Substitutions in an antibody Fv against BolA

The target is the bacterial cell division protein BolA. Its site spans a stretch of β-strand and helices near both ends of the chain, mixing acidic and polar side chains with exposed hydrophobic ones. All structures and outcomes here come from computational prediction, not from an assay.

Target sequence: MDAATVEALLQADLADCEFVVNGEGANYDITVVGDVFEGLRPVQRQQRVYAALSDTIASGDIHAVNIRTYTRAQWQQQSQG

Starting Fv: VH: EVQLVESGGGLVQPGGSLRLSCAASEFTISNYKMSWVRQAPGKGLEWVSVILTSGLTYYADSVKGRFTISRDNSKNTLYLQMNSLRAEDTGVYYCARNNIFYLDYWGQGTLVTVSS VL: DIQMTQSPSSLSASVGDRVTITCQASQDKGLLVNWYQQKPGKAPKLLIFDTSPLQTGVPSRFSASGSGTDFTFTISSLQPEDIATYYCHQNDSKSSTFGQGTRLEIK

Predicted starting complex, target first:
């Protein structure tokens, strides 16, 4: 699995989000920014992102992912340098 | 400080090709989305292409099929291969570091002139 | 695709004046809108990102706000060094759109 394929899967399921995907093989670091996360608790945010990758995790093509999620407001706040 | 330095612009006839380079310093190019933006003489800014951290690429409709964005991570360098050039491709080409929603650092630009 | 319509296309003002530039998006997609300054013969420079935060080193006389489809950029007290063209901009993974620009001159 490569990062381009991982991001394509994320884009297909989370159409109104922006992504930073790094990694190769079976291990990836994923940042997702989108307002789909408004009102979701941290576990729910993780589950929402995992849903986009569920088939590849089940097949074993992806073993480990680190996921960070932001609403656009949260991203705006942390972008102030 | 972050720097982006474009090169490879020049005069070319319609139908010709050019390859632009953008050398990055003080950051790792593969950790950011990278974009090309152009500006025709006396005109505004026009987005051309982006390469995402994952390696996915996207293009403006006006250049799709003719231009190819790529990068060489070992050289920390972004490229734009421009084929089948047209007069309307004339302009200054900037590379820019893309921080998801905005372009925070820009190069100085390189001039491409497509003329007979 | 989202279009960004910027207004006015040119504007002339005196030192000390309050200057306002507007930008209208063709769709309400929860956009974050950025503002760039381009001085004659130079590359664009980011002033404001994600609708309102100022980039490091940008003077406090610059500000911006907006939501939905309507975005504004303001210079509270125009200075001679503010002669430039200003662009609004939205950006996503698949495309990017700039306004057509506003050329600002000092009387």
């Amino acid at each position: 699995m490569d990062a381009a394929t991982v991001e394509a899967l994320l884009q297909a399921d989370l159409a109104d989000c922006e992504f930073v995907v790094n990694g190769e093989g079976a291990n990836y670091d994923i940042t997702v920014v989108g307002d789909v996360f408004e009102g979701l608790r941290p576990v729910q945010r993780q589950q929402r992102v995992y849903a986009a990758l569920s088939d590849t995790i089940a097949s074993g093509d992806i073993h480990a992912v680190n996921i960070r999620t932001y609403t656009r407001a949260q991203w705006q706040q942390q972008s102030q340098g | 400080e972050v720097q982006l330095v474009e090169s490879g612009g020049g005069l070319v006839q319609p139908g010709g090709s050019l390859r632009l380079s953008c050398a990055a310093s003080e950051f790792t190019i593969s950790n950011y989305k990278m974009s090309w933006v152009r500006q025709a003489p006396g005109k505004g800014l026009e987005w051309v292409s982006v390469i995402l951290t994952s390696g996915l690429t996207y293009y403006a409709d006006s250049v799709k099929g003719r231009f190819t964005i790529s990068r060489d991570n070992s050289k920390n360098t972004l490229y734009l291969q421009m084929n089948s050039l047209r007069a309307e491709d004339t302009g200054v080409y900037y590379c820019a570091r893309n921080n998801i929603f905005y372009l925070d650092y820009w190069g100085q630009g390189t001039l491409v002139t497509v003329s007979s | 695709d989202i279009q960004m319509t910027q207004s006015p296309s040119s504007l002339s003002a005196s030192v000390g004046d309050r200057v306002t530039i507007t930008c209208q998006a063709s769709q309400d997609k929860g956009l974050l809108v950025n503002w760039y300054q381009q001085k004659p013969g130079k590359a664009p420079k980011l002033l404001i990102f994600d609708t309102s935060p100022l980039q490091t080193g940008v003077p406090s006389r610059f500000s911006a706000s907006g939501s939905g489809t309507d975005f504004t950029f303001t210079i509270s007290s125009l200075q001679p060094e503010d002669i430039a063209t200003y662009y609004c901009h939205q950006n996503d993974s698949k495309s990017s759109t700039f306004g057509q620009g506003t050329r600002l001159e000092i009387k």

Numbering is sequential along each chain, not by an antibody scheme. At the start, heavy-chain CDR-H2 meets target Ala3, Ala4, Glu7, Gln11, Val20 and Val21, while CDR-H3 covers Glu18, Val20, Val33, Arg72 and Trp75. Heavy-chain Lys33 forms a salt bridge with target Glu18, to which light-chain Ser93 also hydrogen bonds. Light-chain CDR-L2 lies along the target helix at Gln76. This design is the first running best.

The first variant carries heavy-chain Phe101→Leu in CDR-H3. Per the model, binding moves downward. The phenyl ring rests against target Glu18, Val33, Arg72 and Trp75, whereas leucine reaches only Glu18, and light-chain Ser93 loses a hydrogen bond to that glutamate. Hydrophobicity alone seems insufficient where a broad ring can span several residues. Phe101 stays.

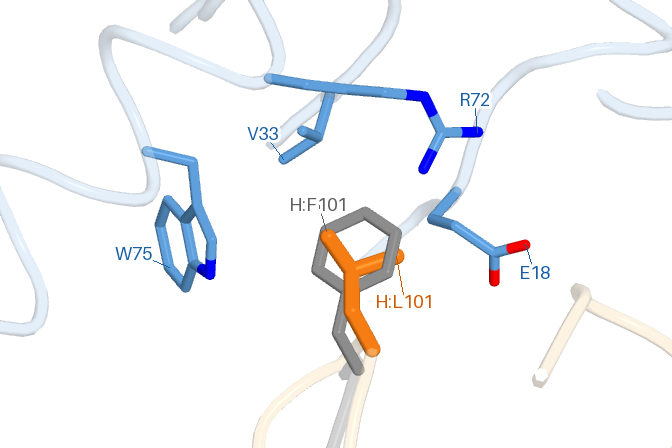
Heavy-chain Phe101→Leu, with the old side chain gray, the new one orange, and target Glu18, Val33, Arg72 and Trp75 blue. Dashes in these pictures mark polar contacts in a single prediction; the discussion ignores those that don't recur across predictions.

Introducing heavy-chain Tyr58→Leu into CDR-H2 decreases predicted affinity. Tyrosine hydrogen bonds to target Gln11; leucine has no polar group and makes no stable contact. A new salt bridge between light-chain Lys29 and target Asp16 apparently does not compensate, and Tyr58 is retained.

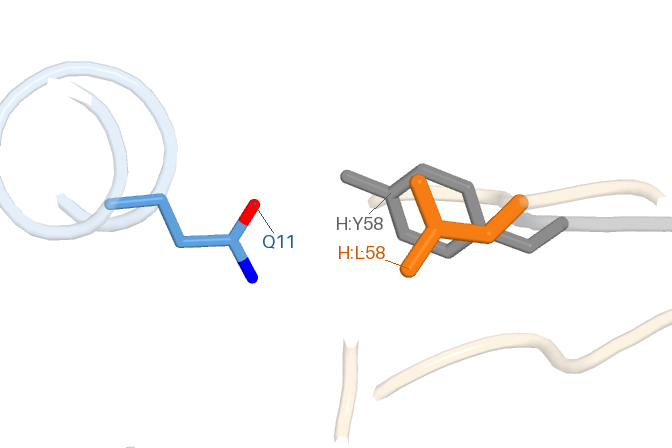
Heavy-chain Tyr58→Leu beside target Gln11.

Following heavy-chain Ser30→Asp and Tyr58→Phe together with light-chain Leu32→Ile, modelled binding is sharply reduced. Heavy-chain position 30 only grazes target Asn22 either way. Phe58 lacks the hydroxyl that bonds to Gln11, while light-chain Ile32 sits closer against Arg72. Light-chain Phe49 also leaves target Ser79, and Ser93 loses a bond to Glu18. The missing hydroxyl fits the preceding result, but the three effects cannot be separated. None is kept.

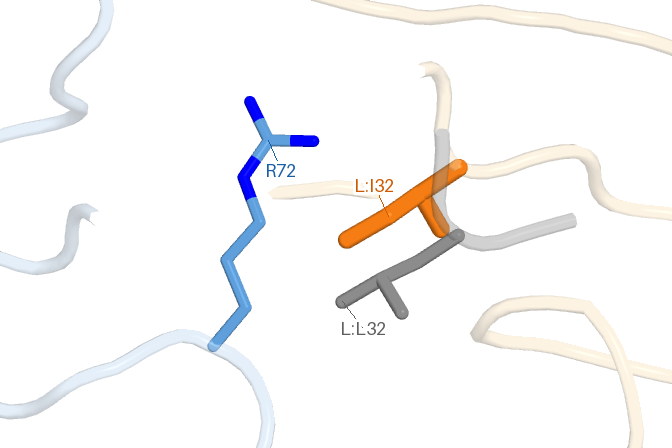
Light-chain Leu32→Ile beside target Arg72.

Benchmarked against the running best, a variant combining heavy-chain Leu56→Ile with light-chain Ser52→Asn and Pro53→Gly ranks higher for predicted binding. Ile56 covers target Ala4 and Glu7 as leucine did. In CDR-L2, Asn52 hydrogen bonds to target Gln80 where serine bonded to Gln76, and Gly53 gives up most of proline's contact with those glutamines. Light-chain Leu32 now leans on Gln76. A more flexible loop may settle better along the helix, though no substitution can be credited alone. All three enter the running best.

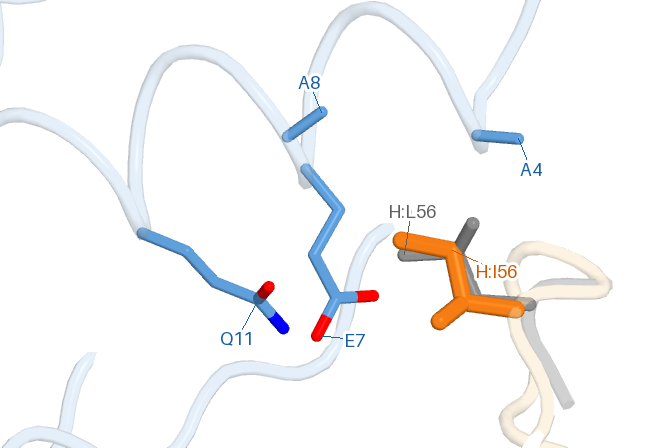
Heavy-chain Leu56→Ile with target Ala4, Glu7, Ala8 and Gln11.

With heavy-chain Ile56→Asn, the predicted hold on the target loosens greatly. Asparagine still touches target Ala4 and adds hydrogen bonds to its backbone and to Glu7, but it loses the packing against Glu7, and light-chain Ser93 drops a bond to Glu18. This helix face probably prefers the nonpolar cover of leucine or isoleucine, since new hydrogen bonds must repay the cost of displacing water. Ile56 stays.

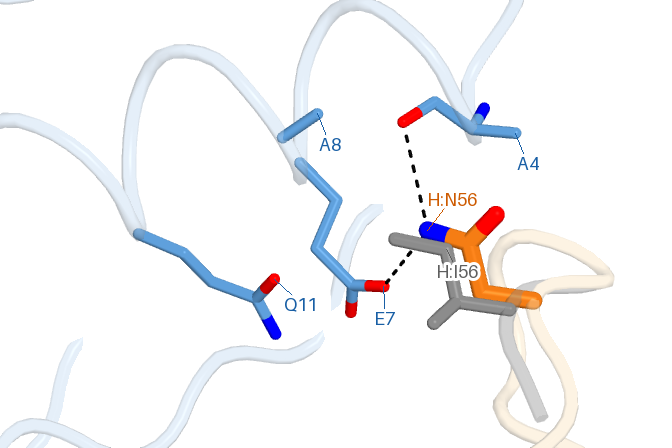
Heavy-chain Ile56→Asn with target Ala4, Glu7, Ala8 and Gln11.

After heavy-chain Ser54→Tyr with light-chain Phe49→Ser and Gly53→Ser, computed binding falls steeply. The model cannot place the complex reliably, so the new contacts are unknown. Previously, Ser54 nestles against target Ala3 and Glu7 and hydrogen bonds to Glu7 and the Ala4 backbone, framework Phe49 rests on Ser79 and Gln80, and Gly53 just brushes Gln80. Crowding by tyrosine and loss of the phenyl ring are both plausible causes. The variant is set aside.

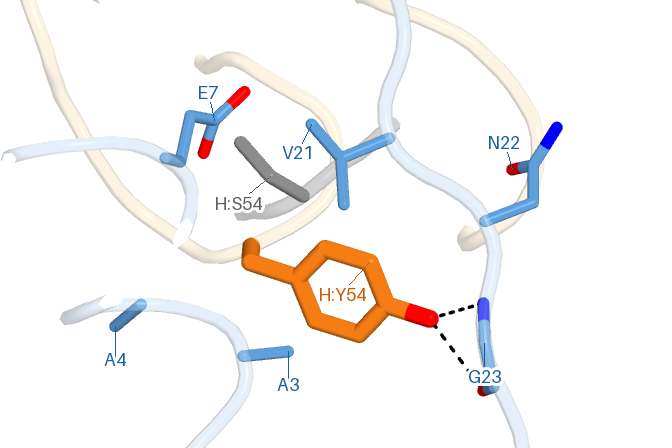
Heavy-chain Ser54→Tyr with target Ala3, Ala4, Glu7, Val21, Asn22 and Gly23.

Heavy-chain Phe101→Lys greatly decreases predicted affinity. Lysine forms a salt bridge with target Glu18 but abandons Val33, Arg72 and Trp75. Heavy-chain Tyr58 also loses Gln11, heavy-chain Ile100 loses Val20, and light-chain Leu32 loses Gln76. Taken with the leucine result, this suggests that the ring helps seat the wider interface, which an ion pair cannot do. Phe101 again stays.

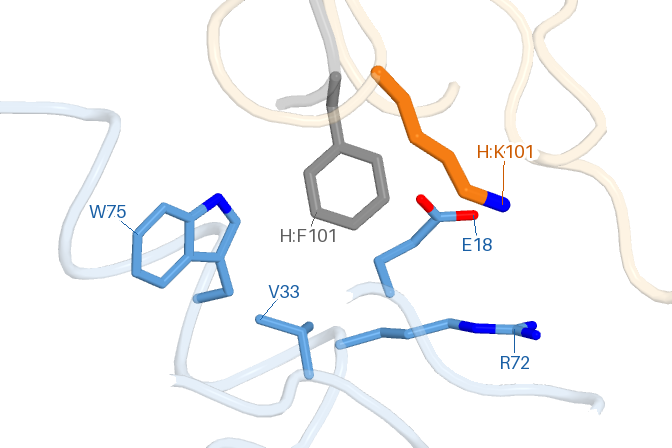
Heavy-chain Phe101→Lys with target Glu18, Val33, Arg72 and Trp75.

Following light-chain Leu31→Ala in CDR-L1, modelled binding is essentially unaltered. Neither side chain makes a lasting target contact, which likely explains the tolerance. The running best keeps Leu31.

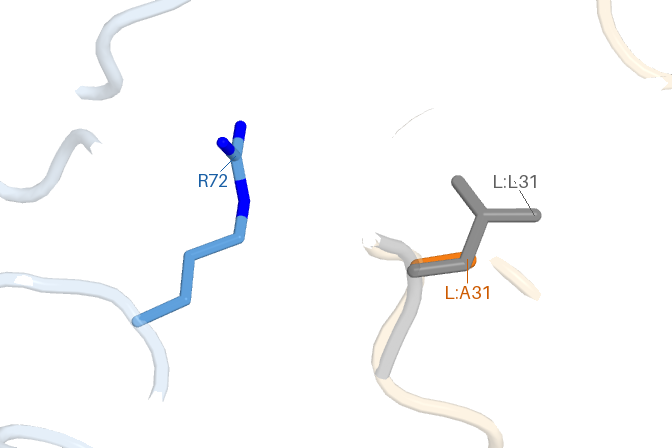
Light-chain Leu31→Ala with target Arg72.

A variant with light-chain Gly30→Gln, Leu31→Gln and Leu32→Gln ranks lower than the running best for predicted binding. The Gly30 backbone bond to target Arg72 disappears, as do the Leu32 contact with Gln76 and the light-chain Asn52 bond to Gln80. All three glutamines merely skim Arg72, with Gln30 also near Asp35. Defined contacts seem to be traded for loose ones, though the share of each substitution is unknown. None is carried forward.

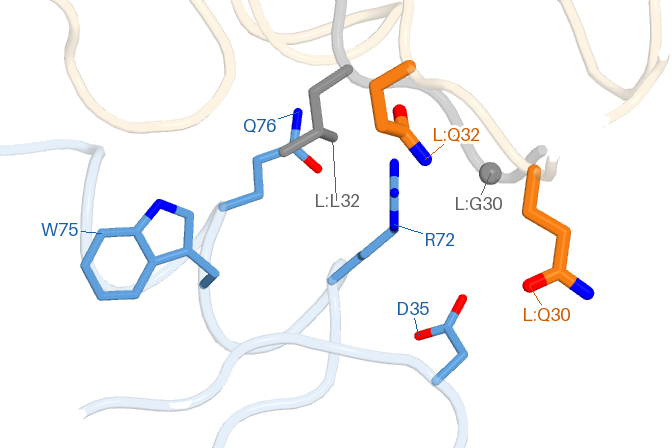
Light-chain Leu32→Gln and Gly30→Gln with target Asp35, Arg72, Trp75 and Gln76.

With light-chain Gly30→Lys alone, the modelled hold tightens. The backbone bond to target Arg72 gives way to a salt bridge with Asp35. A long, positive side chain plausibly suits this acidic edge of the site, where neutral glutamine made only passing contact. Lys30 joins the running best.

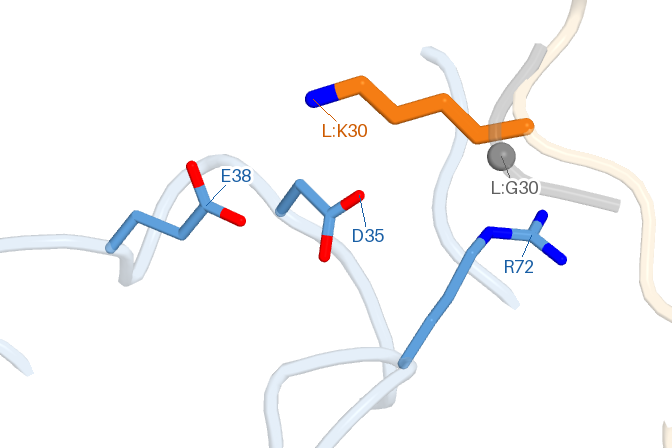
Light-chain Gly30→Lys with target Asp35, Glu38 and Arg72.

Per the model, light-chain Asp92→Ser in CDR-L3 moves binding upward. Aspartate puts a negative charge close to target Glu18, while neutral serine only brushes it. Heavy-chain Lys33 also gains a hydrogen bond to the target Phe19 backbone. Relief of charge repulsion is the likely benefit, and Ser92 enters the running best.

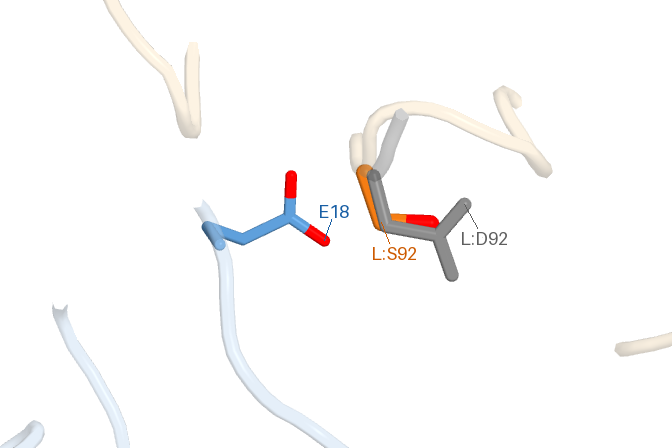
Light-chain Asp92→Ser beside target Glu18.

Introducing heavy-chain Ile100→Leu into CDR-H3 lowers predicted affinity. Leucine keeps target Val20 and Trp75 but loses Glu18, and the backbone bond that light-chain Lys30 gains to Arg72 does not appear to offset this. The two side chains are isomers, so branching close to the backbone probably matters for the fit. Ile100 stays.

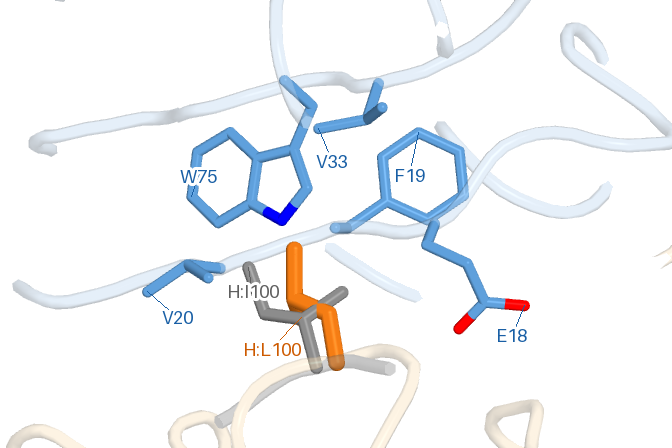
Heavy-chain Ile100→Leu with target Glu18, Phe19, Val20, Val33 and Trp75.

Following heavy-chain Leu52→Met and Ser54→Gly with light-chain Asp50→Tyr, computed binding is strongly reduced. Met52 presses on target Glu7, which leucine only grazed. Gly54 keeps the Ala4 backbone bond but loses serine's packing, and the backbone of heavy-chain residues 54 to 56 now bonds to Glu7. Light-chain Tyr50 spreads over target Trp75, Gln76 and Ser79, exchanging a hydrogen bond to Ser79 for one to Trp75. Light-chain Lys30 gains a salt bridge with Glu38, while heavy-chain Lys33 loses Phe19. With so much gained, the contacts do not readily explain the decline. The variant is dropped.

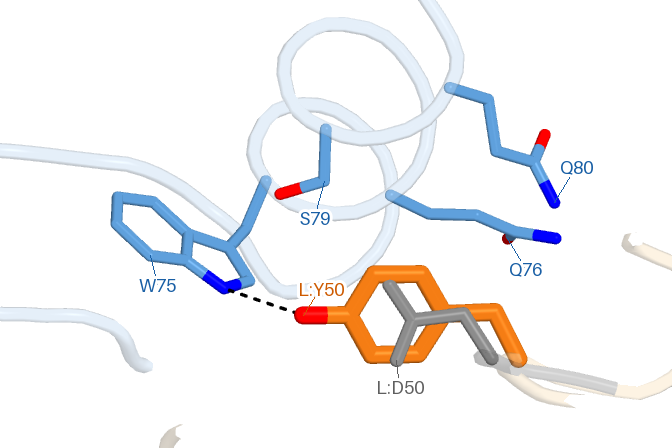
Light-chain Asp50→Tyr with target Trp75, Gln76, Ser79 and Gln80.

Against the running best, the heavy-chain Ser54→Asn variant ranks far lower for predicted binding. Asparagine still bonds to target Glu7 and touches Ala3 and Ala4, but the backbone bond to Ala4 is gone. Heavy-chain Thr53 loses both Val20 and the Val21 backbone, and heavy-chain Lys33 loses Phe19, although light-chain Lys30 reaches Glu38. Even a modestly larger side chain seems to push CDR-H2 off the target strand. Ser54 stays.

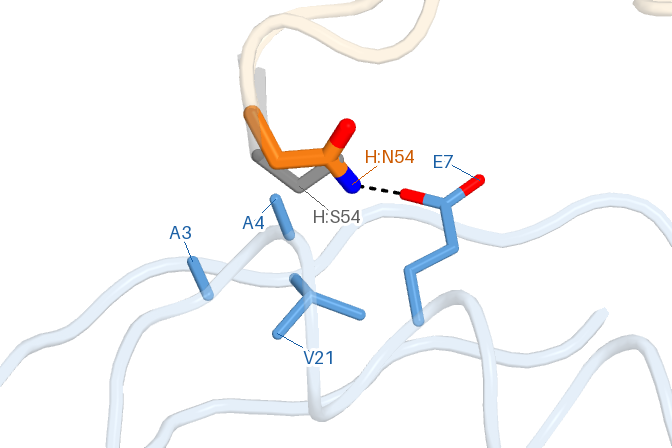
Heavy-chain Ser54→Asn with target Ala3, Ala4, Glu7 and Val21.

With light-chain Ser92→Thr, the predicted hold is about the same. Threonine makes fuller contact with target Glu18, and light-chain Asp50 adds a backbone bond to Gln80, without clear benefit. Avoiding negative charge here appears to matter more than the extra methyl group. Ser92 remains.

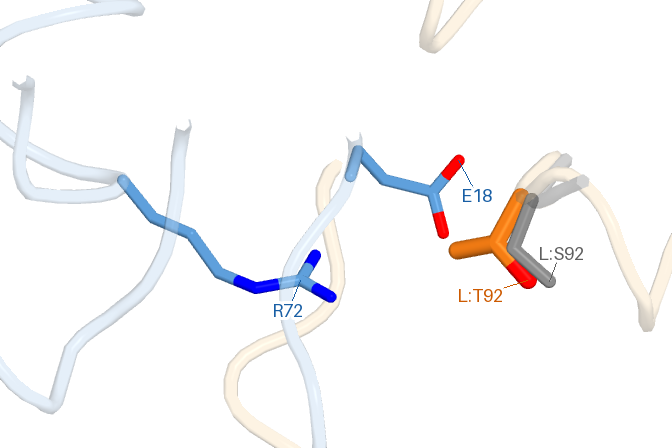
Light-chain Ser92→Thr with target Glu18 and Arg72.

The overall best design carries heavy-chain Leu56→Ile and light-chain Gly30→Lys, Ser52→Asn, Pro53→Gly and Asp92→Ser. It is predicted to bind far better than the start, with a confidently modelled interface.

Final Fv: VH: EVQLVESGGGLVQPGGSLRLSCAASEFTISNYKMSWVRQAPGKGLEWVSVILTSGITYYADSVKGRFTISRDNSKNTLYLQMNSLRAEDTGVYYCARNNIFYLDYWGQGTLVTVSS VL: DIQMTQSPSSLSASVGDRVTITCQASQDKKLLVNWYQQKPGKAPKLLIFDTNGLQTGVPSRFSASGSGTDFTFTISSLQPEDIATYYCHQNSSKSSTFGQGTRLEIK

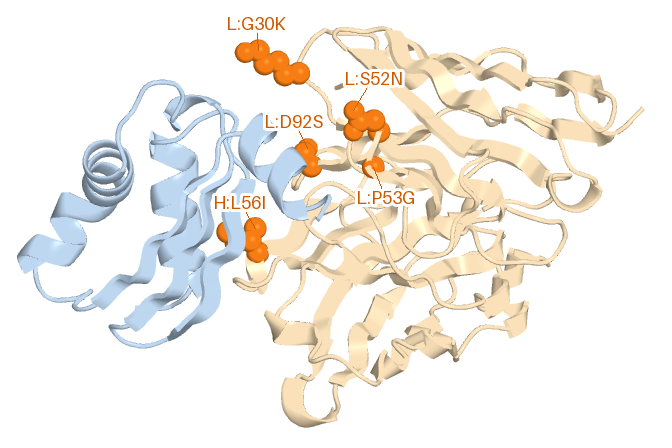
The whole final complex, with the target pale blue, the binder pale orange and side chains that differ from the start as orange spheres.

The predictions favor a hydrophobic CDR-H3 core, with aromatic heavy-chain Phe101 over target Val33, Arg72 and Trp75 and β-branched Ile100 beside Val20. In heavy-chain CDR-H2 they favor small, hydroxyl-bearing Ser54 at target Ala4 and Glu7, a nonpolar side chain at 56, and Tyr58 bonding to Gln11, with Thr53 seated on the strand. Target Glu18 is best met by positive heavy-chain Lys33 and neutral, polar light-chain residues at 92 and 93. Lysine is also favored at light-chain 30, near target Asp35, although that salt bridge is not a steady feature of the final model. Light-chain Phe49, Asp50 and Asn52 cover the target helix from Gln76 to Gln80, but their separate contributions are untested. The predictions argue against negative charge beside target Glu18, extra bulk at heavy-chain 54, and trading close-fitting nonpolar contacts for an added hydrogen bond or ion pair.